Side-chain changes in a nanobody designed against SsrA-binding protein

Target, SsrA-binding protein from Buchnera aphidicola subsp. Baizongia pistaciae: MKRNSNRKPNEICINRKAKYSFSIKETFEAGIVLLGWEVKSVRCGKINISNSYISLKNGEMYLVNSQFDPISKSNLYITYECNRIKKILLRKREITYLYSKLYKSHLTIIVLSIFFKKQWCKVKIGIAKGKTIKDKREHKKLSEWKKTQNRFVKRIRH

Starting nanobody (VHH): ELQLVESGGGLVQAGGSLTVSCAASGFDFDLIVMGWSRQAPGKERELVAYIGFLGGANYEDTVKGRFTISRDNAKNTLYLQMNSLKPEDTAMYYCARISLYGLRAKYWGQGTQVTVSG

Predicted structure:
Amino acid sequence: MKRNSNRKPNEICINRKAKYSFSIKETFEAGIVLLGWEVKSVRCGKINISNSYISLKNGEMYLVNSQFDPISKSNLYITYECNRIKKILLRKREITYLYSKLYKSHLTIIVLSIFFKKQWCKVKIGIAKGKTIKDKREHKKLSEWKKTQNRFVKRIRH
Amino acid sequence: ELQLVESGGGLVQAGGSLTVSCAASGFDFDLIVMGWSRQAPGKERELVAYIGFLGGANYEDTVKGRFTISRDNAKNTLYLQMNSLKPEDTAMYYCARISLYGLRAKYWGQGTQVTVSG
Repeated sequence: MKRNSNRKPNEICINRKAKYSFSIKETFEAGIVLLGWEVKSVRCGKINISNSYISLKNGEMYLVNSQFDPISKSNLYITYECNRIKKILLRKREITYLYSKLYKSHLTIIVLSIFFKKQWCKVKIGIAKGKTIKDKREHKKLSEWKKTQNRFVKRIRH
Repeated sequence: ELQLVESGGGLVQAGGSLTVSCAASGFDFDLIVMGWSRQAPGKERELVAYIGFLGGANYEDTVKGRFTISRDNAKNTLYLQMNSLKPEDTAMYYCARISLYGLRAKYWGQGTQVTVSG
């Protein structure tokens, strides 16, 4: 039995909504600039990236709409901003490439996971195709049709 | 405090044009996705357009080609230029922050009324 001792999580936090919300086209490994308490939050799995995305502004990349919960608030001189916008680190060449693909497009960049490579906190990011308004409308119509069918079937059974 | 304030609505004849705007405060505006929804009397609020922070726009089919969404990040302002207006475009128009996860909209304003006569 390979698991005869406690197995810790691989210190990886996964965006579980990404696979359901997007079609992932390309992936990249990037760095992320975290505060010390935020690093602890990642190690303990006290983060939520399932509503997050990456924005580009002025040649820089940022993680937006993440939630990092502090493990403790023992330092009275620190403001623990749980939804702080965080800088994402890629090579300038890669940022230029991503900007050219995303400019005036329906593509976006999503964080797929956050993990450690030795002492460094890294993120796996992906170019993703988002939903159109038409896609949302078609999904809503199908969902309402299925609910109606389920109610009809339940009424005629037993 | 997070605020979205819609303005620019009014009465217009069918075939006419109108631009509505939305002033945002308290947001990191240039890093978020924004959109416009509308609610006609007796109907649900529906998303009609959204725009990403790099200018990629998407439109509901019945307004495509007639409506243009735009943003001025320096002024924290979102716009909807509406051309070739029809009576069925009559609605209260709301700007919103849009989540790319399911295109869910969140609202903070009271909306601006657009009424198309004719």

The site centered on the target strands carrying Y53, S55, K57, V64 and T108, with I85 in a nearby loop. Around them lay a patch formed by target N15, K17, F22 and S50 to S52, a helix and loop spanning Y99 to H106, and a basic stretch from K131 to K140 that included the hydrophobic I133.

All structures here were computed, so every effect on binding is a prediction rather than a measurement. Numbering runs sequentially along each chain and follows no antibody scheme. Each change was made in the binder and judged against the parent sequence, meaning the best design up to that point.

1. D30→Y replaced a CDR1 aspartate that lay against target K57 and formed a salt bridge with it. The change was predicted to be very harmful and was discarded. The nanobody adopted a different pose, with its new tyrosine against target G130. Because the whole binder moved, the penalty could not be pinned on the missing salt bridge, and the contacts did not explain the move.

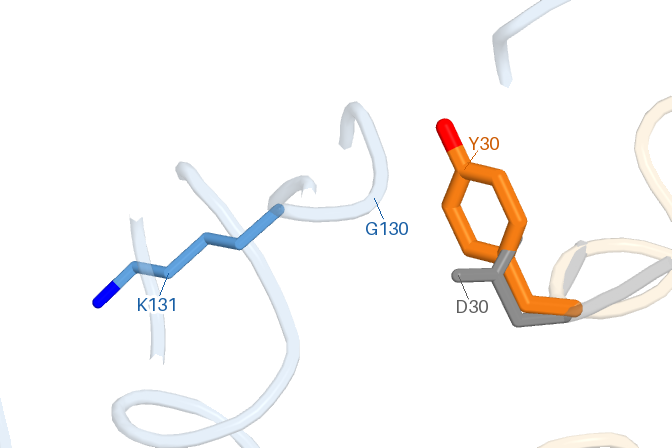
D30→Y near target G130 and K131, with the old binder laid onto the new pose, the old side chain in gray, the new one in orange and target residues in blue. These views use one predicted model apiece and draw its polar contacts as dashes; some don't hold up in repeat predictions, and the text doesn't count them.

2. Y101→F removed the hydroxyl from a CDR3 tyrosine that touched target K17, S21, F22 and S50 to S52, and hydrogen-bonded to N15 and the S52 backbone. This was predicted to be harmful, so the tyrosine stayed. Phenylalanine still met target K17, S21 and F22 but lost both bonds and the contact with S50 to S52. The hydroxyl probably tied the ring into the polar side of this patch.

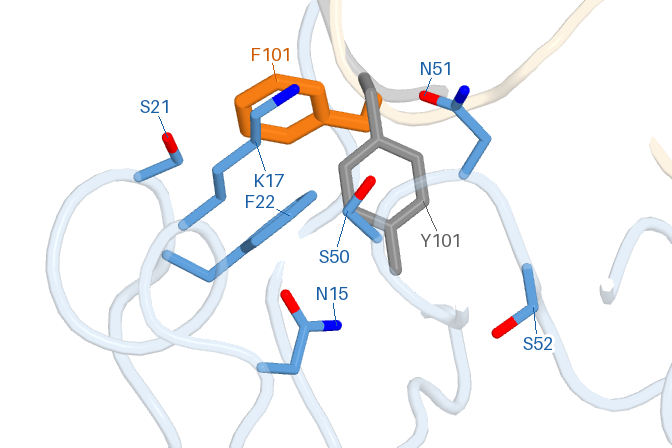
Y101→F among target N15, K17, S21, F22 and S50 to S52.

3. F53→Y added a hydroxyl to a CDR2 ring that rested on target Y53 and S55. The prediction was harmless but no better, and the parent sequence stood. The tyrosine kept those contacts, reached target L56 and hydrogen-bonded to the I54 backbone. A polar group must shed water to enter an interface, which may have offset the new bond.

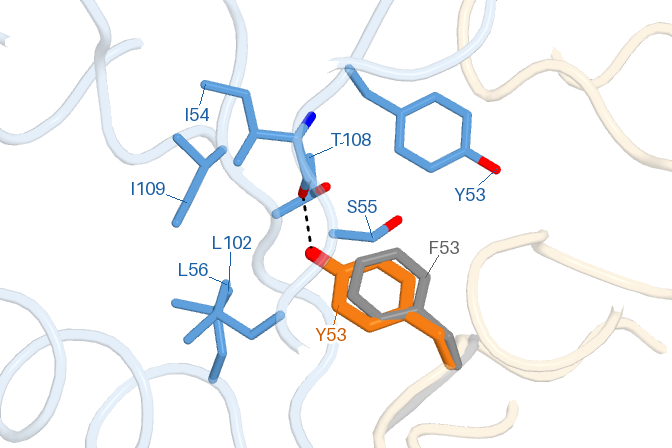
F53→Y beside target Y53, I54, S55 and L56.

4. N58→Q lengthened a CDR2 amide that touched target H106 and T132 and hydrogen-bonded to the I133 backbone. Predicted binding hardly moved, and the change was not kept. Glutamine retained both neighbors but bonded to target H106 instead, plausibly an even trade.

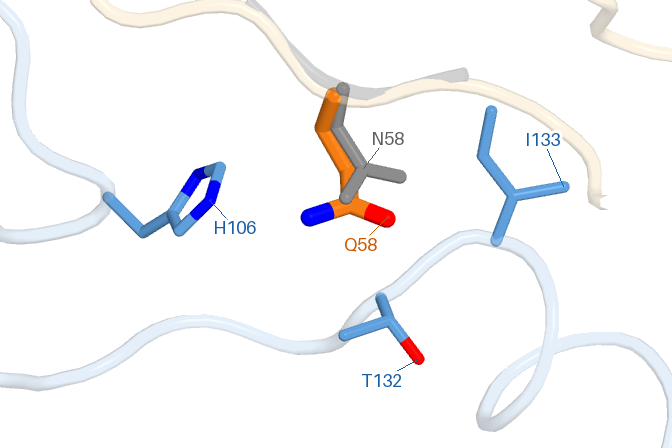
N58→Q with target H106, T132 and I133.

5. I32→F put an aromatic ring in CDR1, where isoleucine had only grazed target Y53. It was predicted to be helpful, and this variant became the parent sequence. The ring settled against target V64 and I85, while binder L31 gained contact with target Y62. Binder V33 also met target Y53 and made a backbone hydrogen bond to it, as binder L31 lost its own. Fuller coverage of a hydrophobic surface was the likely benefit.

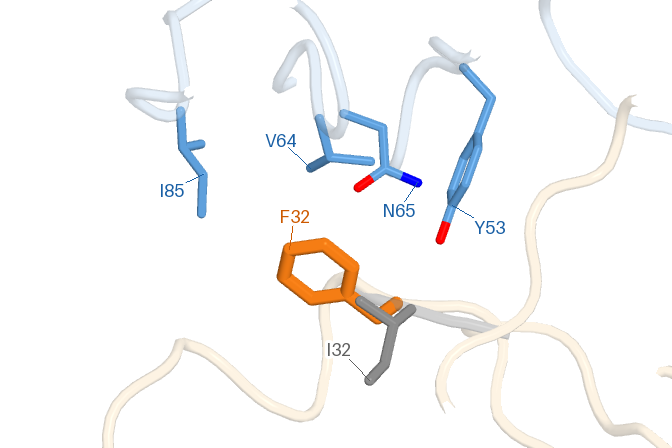
I32→F with target Y53, V64, N65 and I85.

6. S99→N exchanged a CDR3 serine that scarcely reached target N51. This change was predicted to be helpful and was carried forward with F32. Asparagine hydrogen-bonded to target N51, although binder R104 also came close to the similarly charged target K17. A somewhat longer polar side chain may have fitted this spot better, without the bond itself necessarily being responsible.

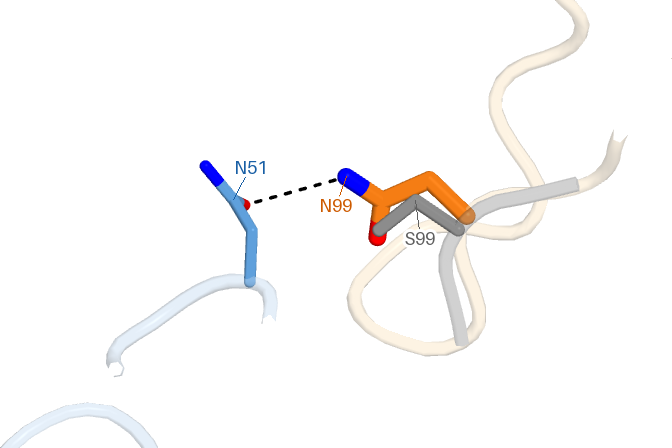
S99→N next to target N51.

7. V33→Y enlarged a CDR1 residue that leaned on target Y53 and bonded to it through its own backbone. Predicted to be slightly helpful, it joined F32 and N99 in the parent sequence. Tyrosine preserved both interactions and added a hydrogen bond to target T108, but binder L31, L100 and L103 lost contact with target V64, F22 and T132, respectively. Gains and losses may have nearly cancelled.

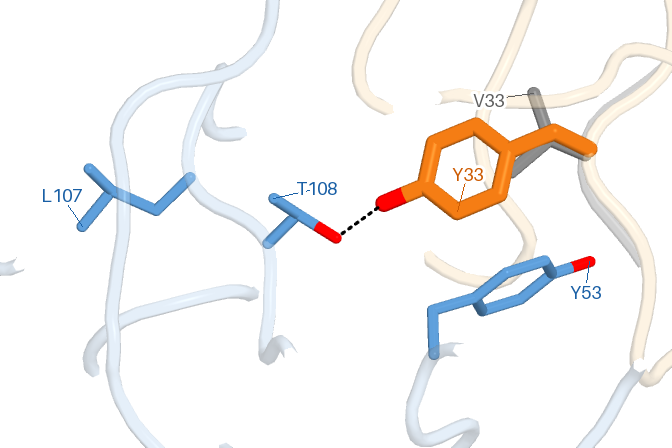
V33→Y with target Y53, L107 and T108.

8. D30→F removed the CDR1 charge that was still paired with target K57. The variant was predicted to be harmless, with no advantage to justify keeping it. Phenylalanine lay against target K57, and binder D28 left target I85 to take over the salt bridge. That compensation may explain the tolerance, and it suggested that an acid at position 30 was dispensable in this background.

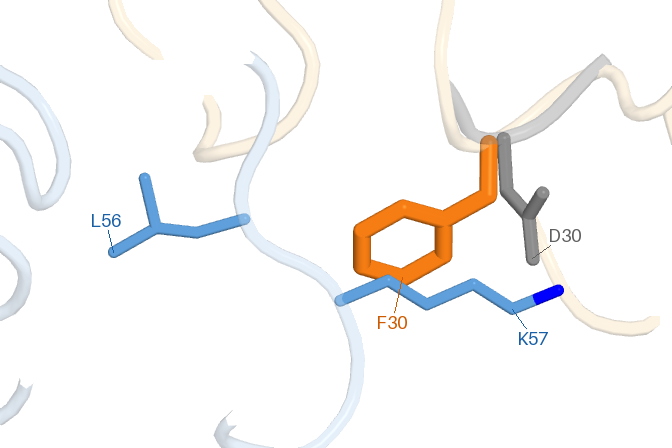
D30→F beside target L56 and K57.

9. Y33→A cut away the CDR1 ring that contacted target Y53 and hydrogen-bonded to T108. The predicted effect was neutral, and the parent sequence kept its tyrosine. Alanine made little contact with target Y53, while binder D28 and E46 gained salt bridges to target K57 and R137. Given its narrow margin over valine, the tyrosine probably contributed little overall.

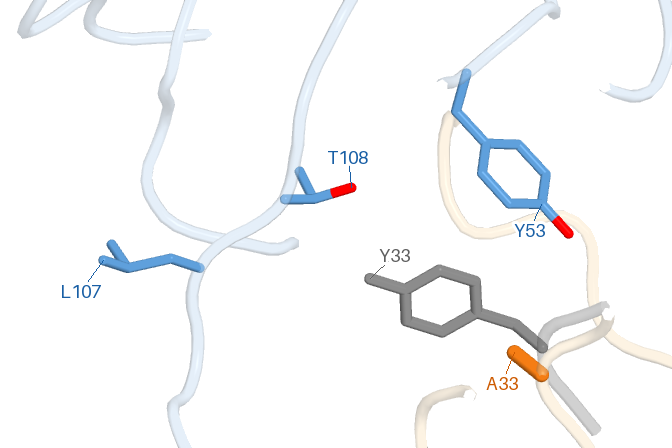
Y33→A with target Y53, L107 and T108.

10. G56→R introduced a long, charged side chain where a CDR2 glycine had only brushed target K104 and S105. It came out as harmless in the prediction, with no gain, and was set aside. Arginine touched target S105 and H106 and bonded to the backbones of Y103 and S105. However, binder L54 lost its backbone bond with target K104, so the loop may simply have swapped one attachment for another.

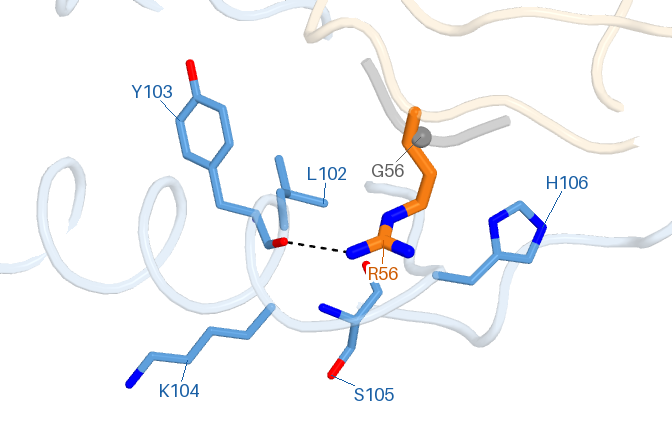
G56→R alongside target L102 to H106.

11. L103→Q placed an amide where a CDR3 leucine had nestled against target K131, I133 and K136, with its backbone bonded to K136. A harmful effect was predicted, and leucine was retained. Glutamine kept only a faint contact with target K136, and binder L47 also came away from target I133. Leucine likely suited the nonpolar surface made by that isoleucine and the hydrocarbon stems of the lysines.

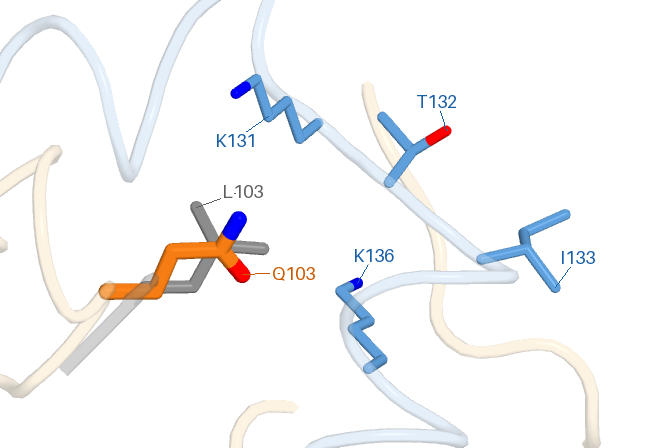
L103→Q with target K131, T132, I133 and K136.

12. N58→H substituted a ring for the CDR2 amide, which now touched target T132 and bonded to the I133 backbone. Binding was predicted to stay about level, leaving the parent sequence as it was. Histidine gave up both contacts and rested on target H106. As with glutamine, this position appeared able to use different partners to similar effect.

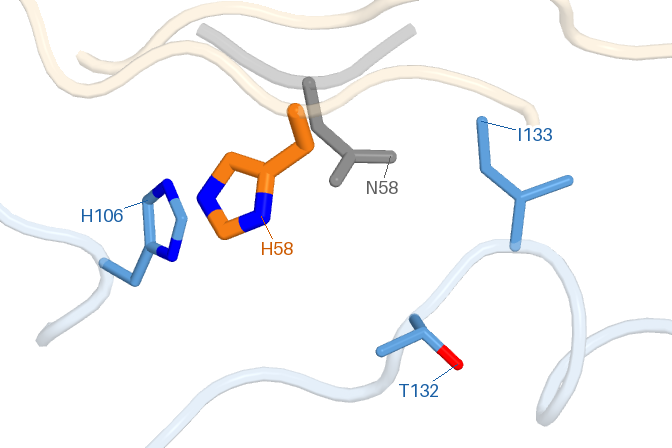
N58→H with target H106, T132 and I133.

13. Y101→S shortened the CDR3 residue that sat among target K17, F22, S50 to S52 and I110, bonding to N15 and the S52 backbone. The change was predicted to be harmful and was dropped. Serine only skimmed the patch and made neither bond. Together with the phenylalanine variant, this suggested that the site needed both the hydroxyl and a ring to hold it within reach.

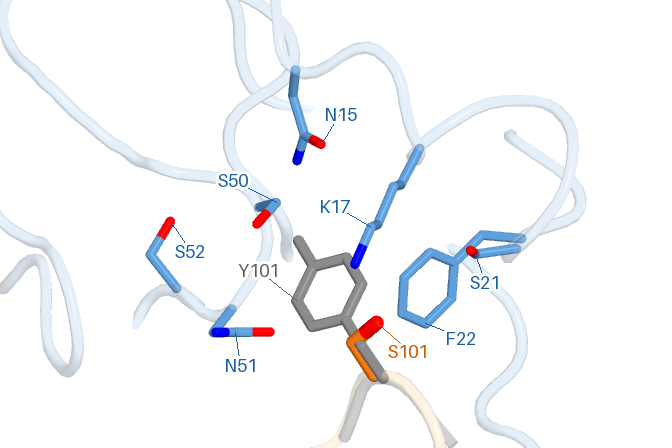
Y101→S among target N15, K17, S21, F22 and S50 to S52.

14. N99→D turned the CDR3 amide that touched and hydrogen-bonded to target N51 into an acid of similar shape. This was predicted to be harmless, though no improvement, so asparagine remained. Aspartate had only marginal contact with target N51. That argued against the hydrogen bond as the sole reason for asparagine's advantage over serine, which the contacts left unresolved.

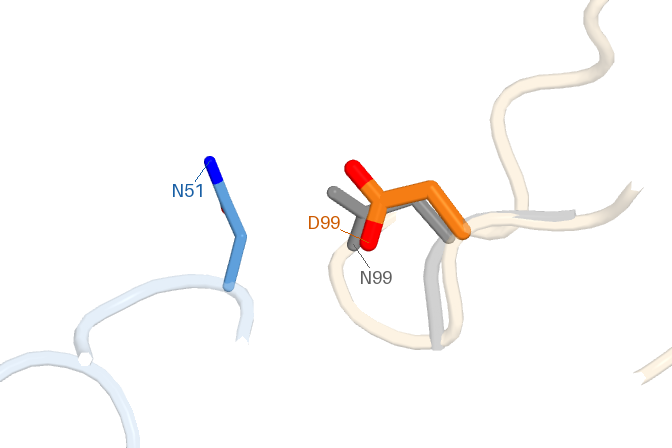
N99→D next to target N51.

15. D28→I put a hydrophobic side chain in place of a CDR1 aspartate lying against target I85. No real difference was predicted, and the change was not adopted. Isoleucine was only loosely in touch with target K57 and I85. This position was probably too peripheral for extra hydrophobicity to pay off.

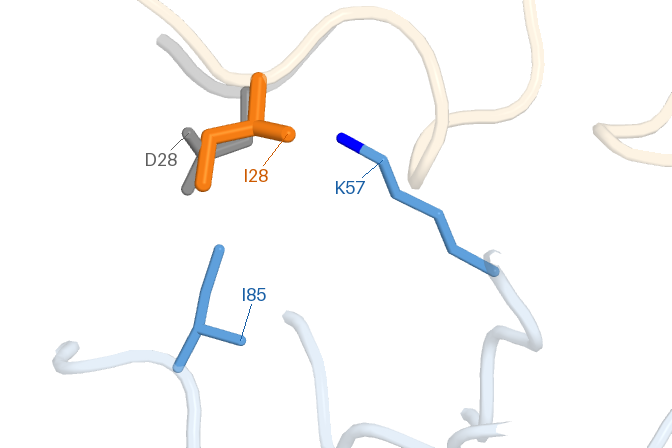
D28→I near target K57 and I85.

The best design overall carried I32→F + V33→Y + S99→N. It was predicted to bind far better than the starting nanobody, and its interface was modeled with confidence.

Final sequence: ELQLVESGGGLVQAGGSLTVSCAASGFDFDLFYMGWSRQAPGKERELVAYIGFLGGANYEDTVKGRFTISRDNAKNTLYLQMNSLKPEDTAMYYCARINLYGLRAKYWGQGTQVTVSG

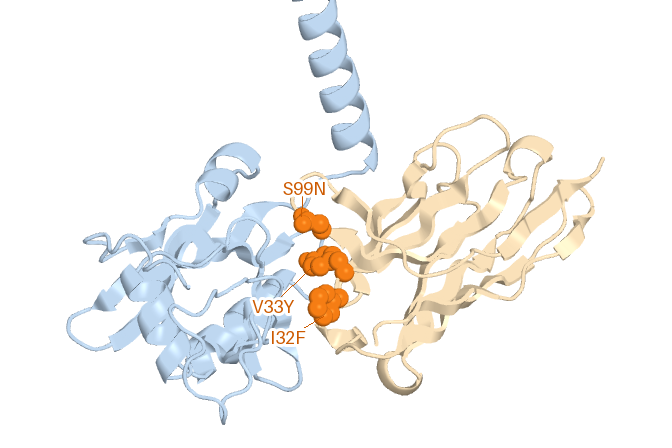
The whole final complex, with the target in pale blue, the binder in pale orange and the side chains that differ from the start as orange spheres.

Against this target, the predictions most clearly favored three binder side chains. Tyrosine at 101 supplied a ring against target K17 and F22 and a hydroxyl for N15 and the S52 backbone. Leucine at 103 covered target I133 and the neighboring lysines, and phenylalanine at 32 covered target V64 and I85. At binder position 99, asparagine was favored over serine, with aspartate doing about as well as asparagine. The preference for tyrosine at 33 was weak, since alanine matched it.

The modeled interface also placed binder L31 on target S55, K57, Y62 and I85, and binder L54 on target Y99, L102 and Y103. Binder L47 and Y50 met target I133, while framework E44 and E60 paired with target K140 and R137. None of these was varied, so their importance remained untested.

The predictions argued against removing either the hydroxyl or the ring at binder position 101, against a polar replacement such as glutamine at 103, and against tyrosine at 30 in the starting background, although phenylalanine there was tolerated later. The alternatives tried at binder positions 28, 53, 56 and 58 brought no predicted benefit, even when they formed new hydrogen bonds.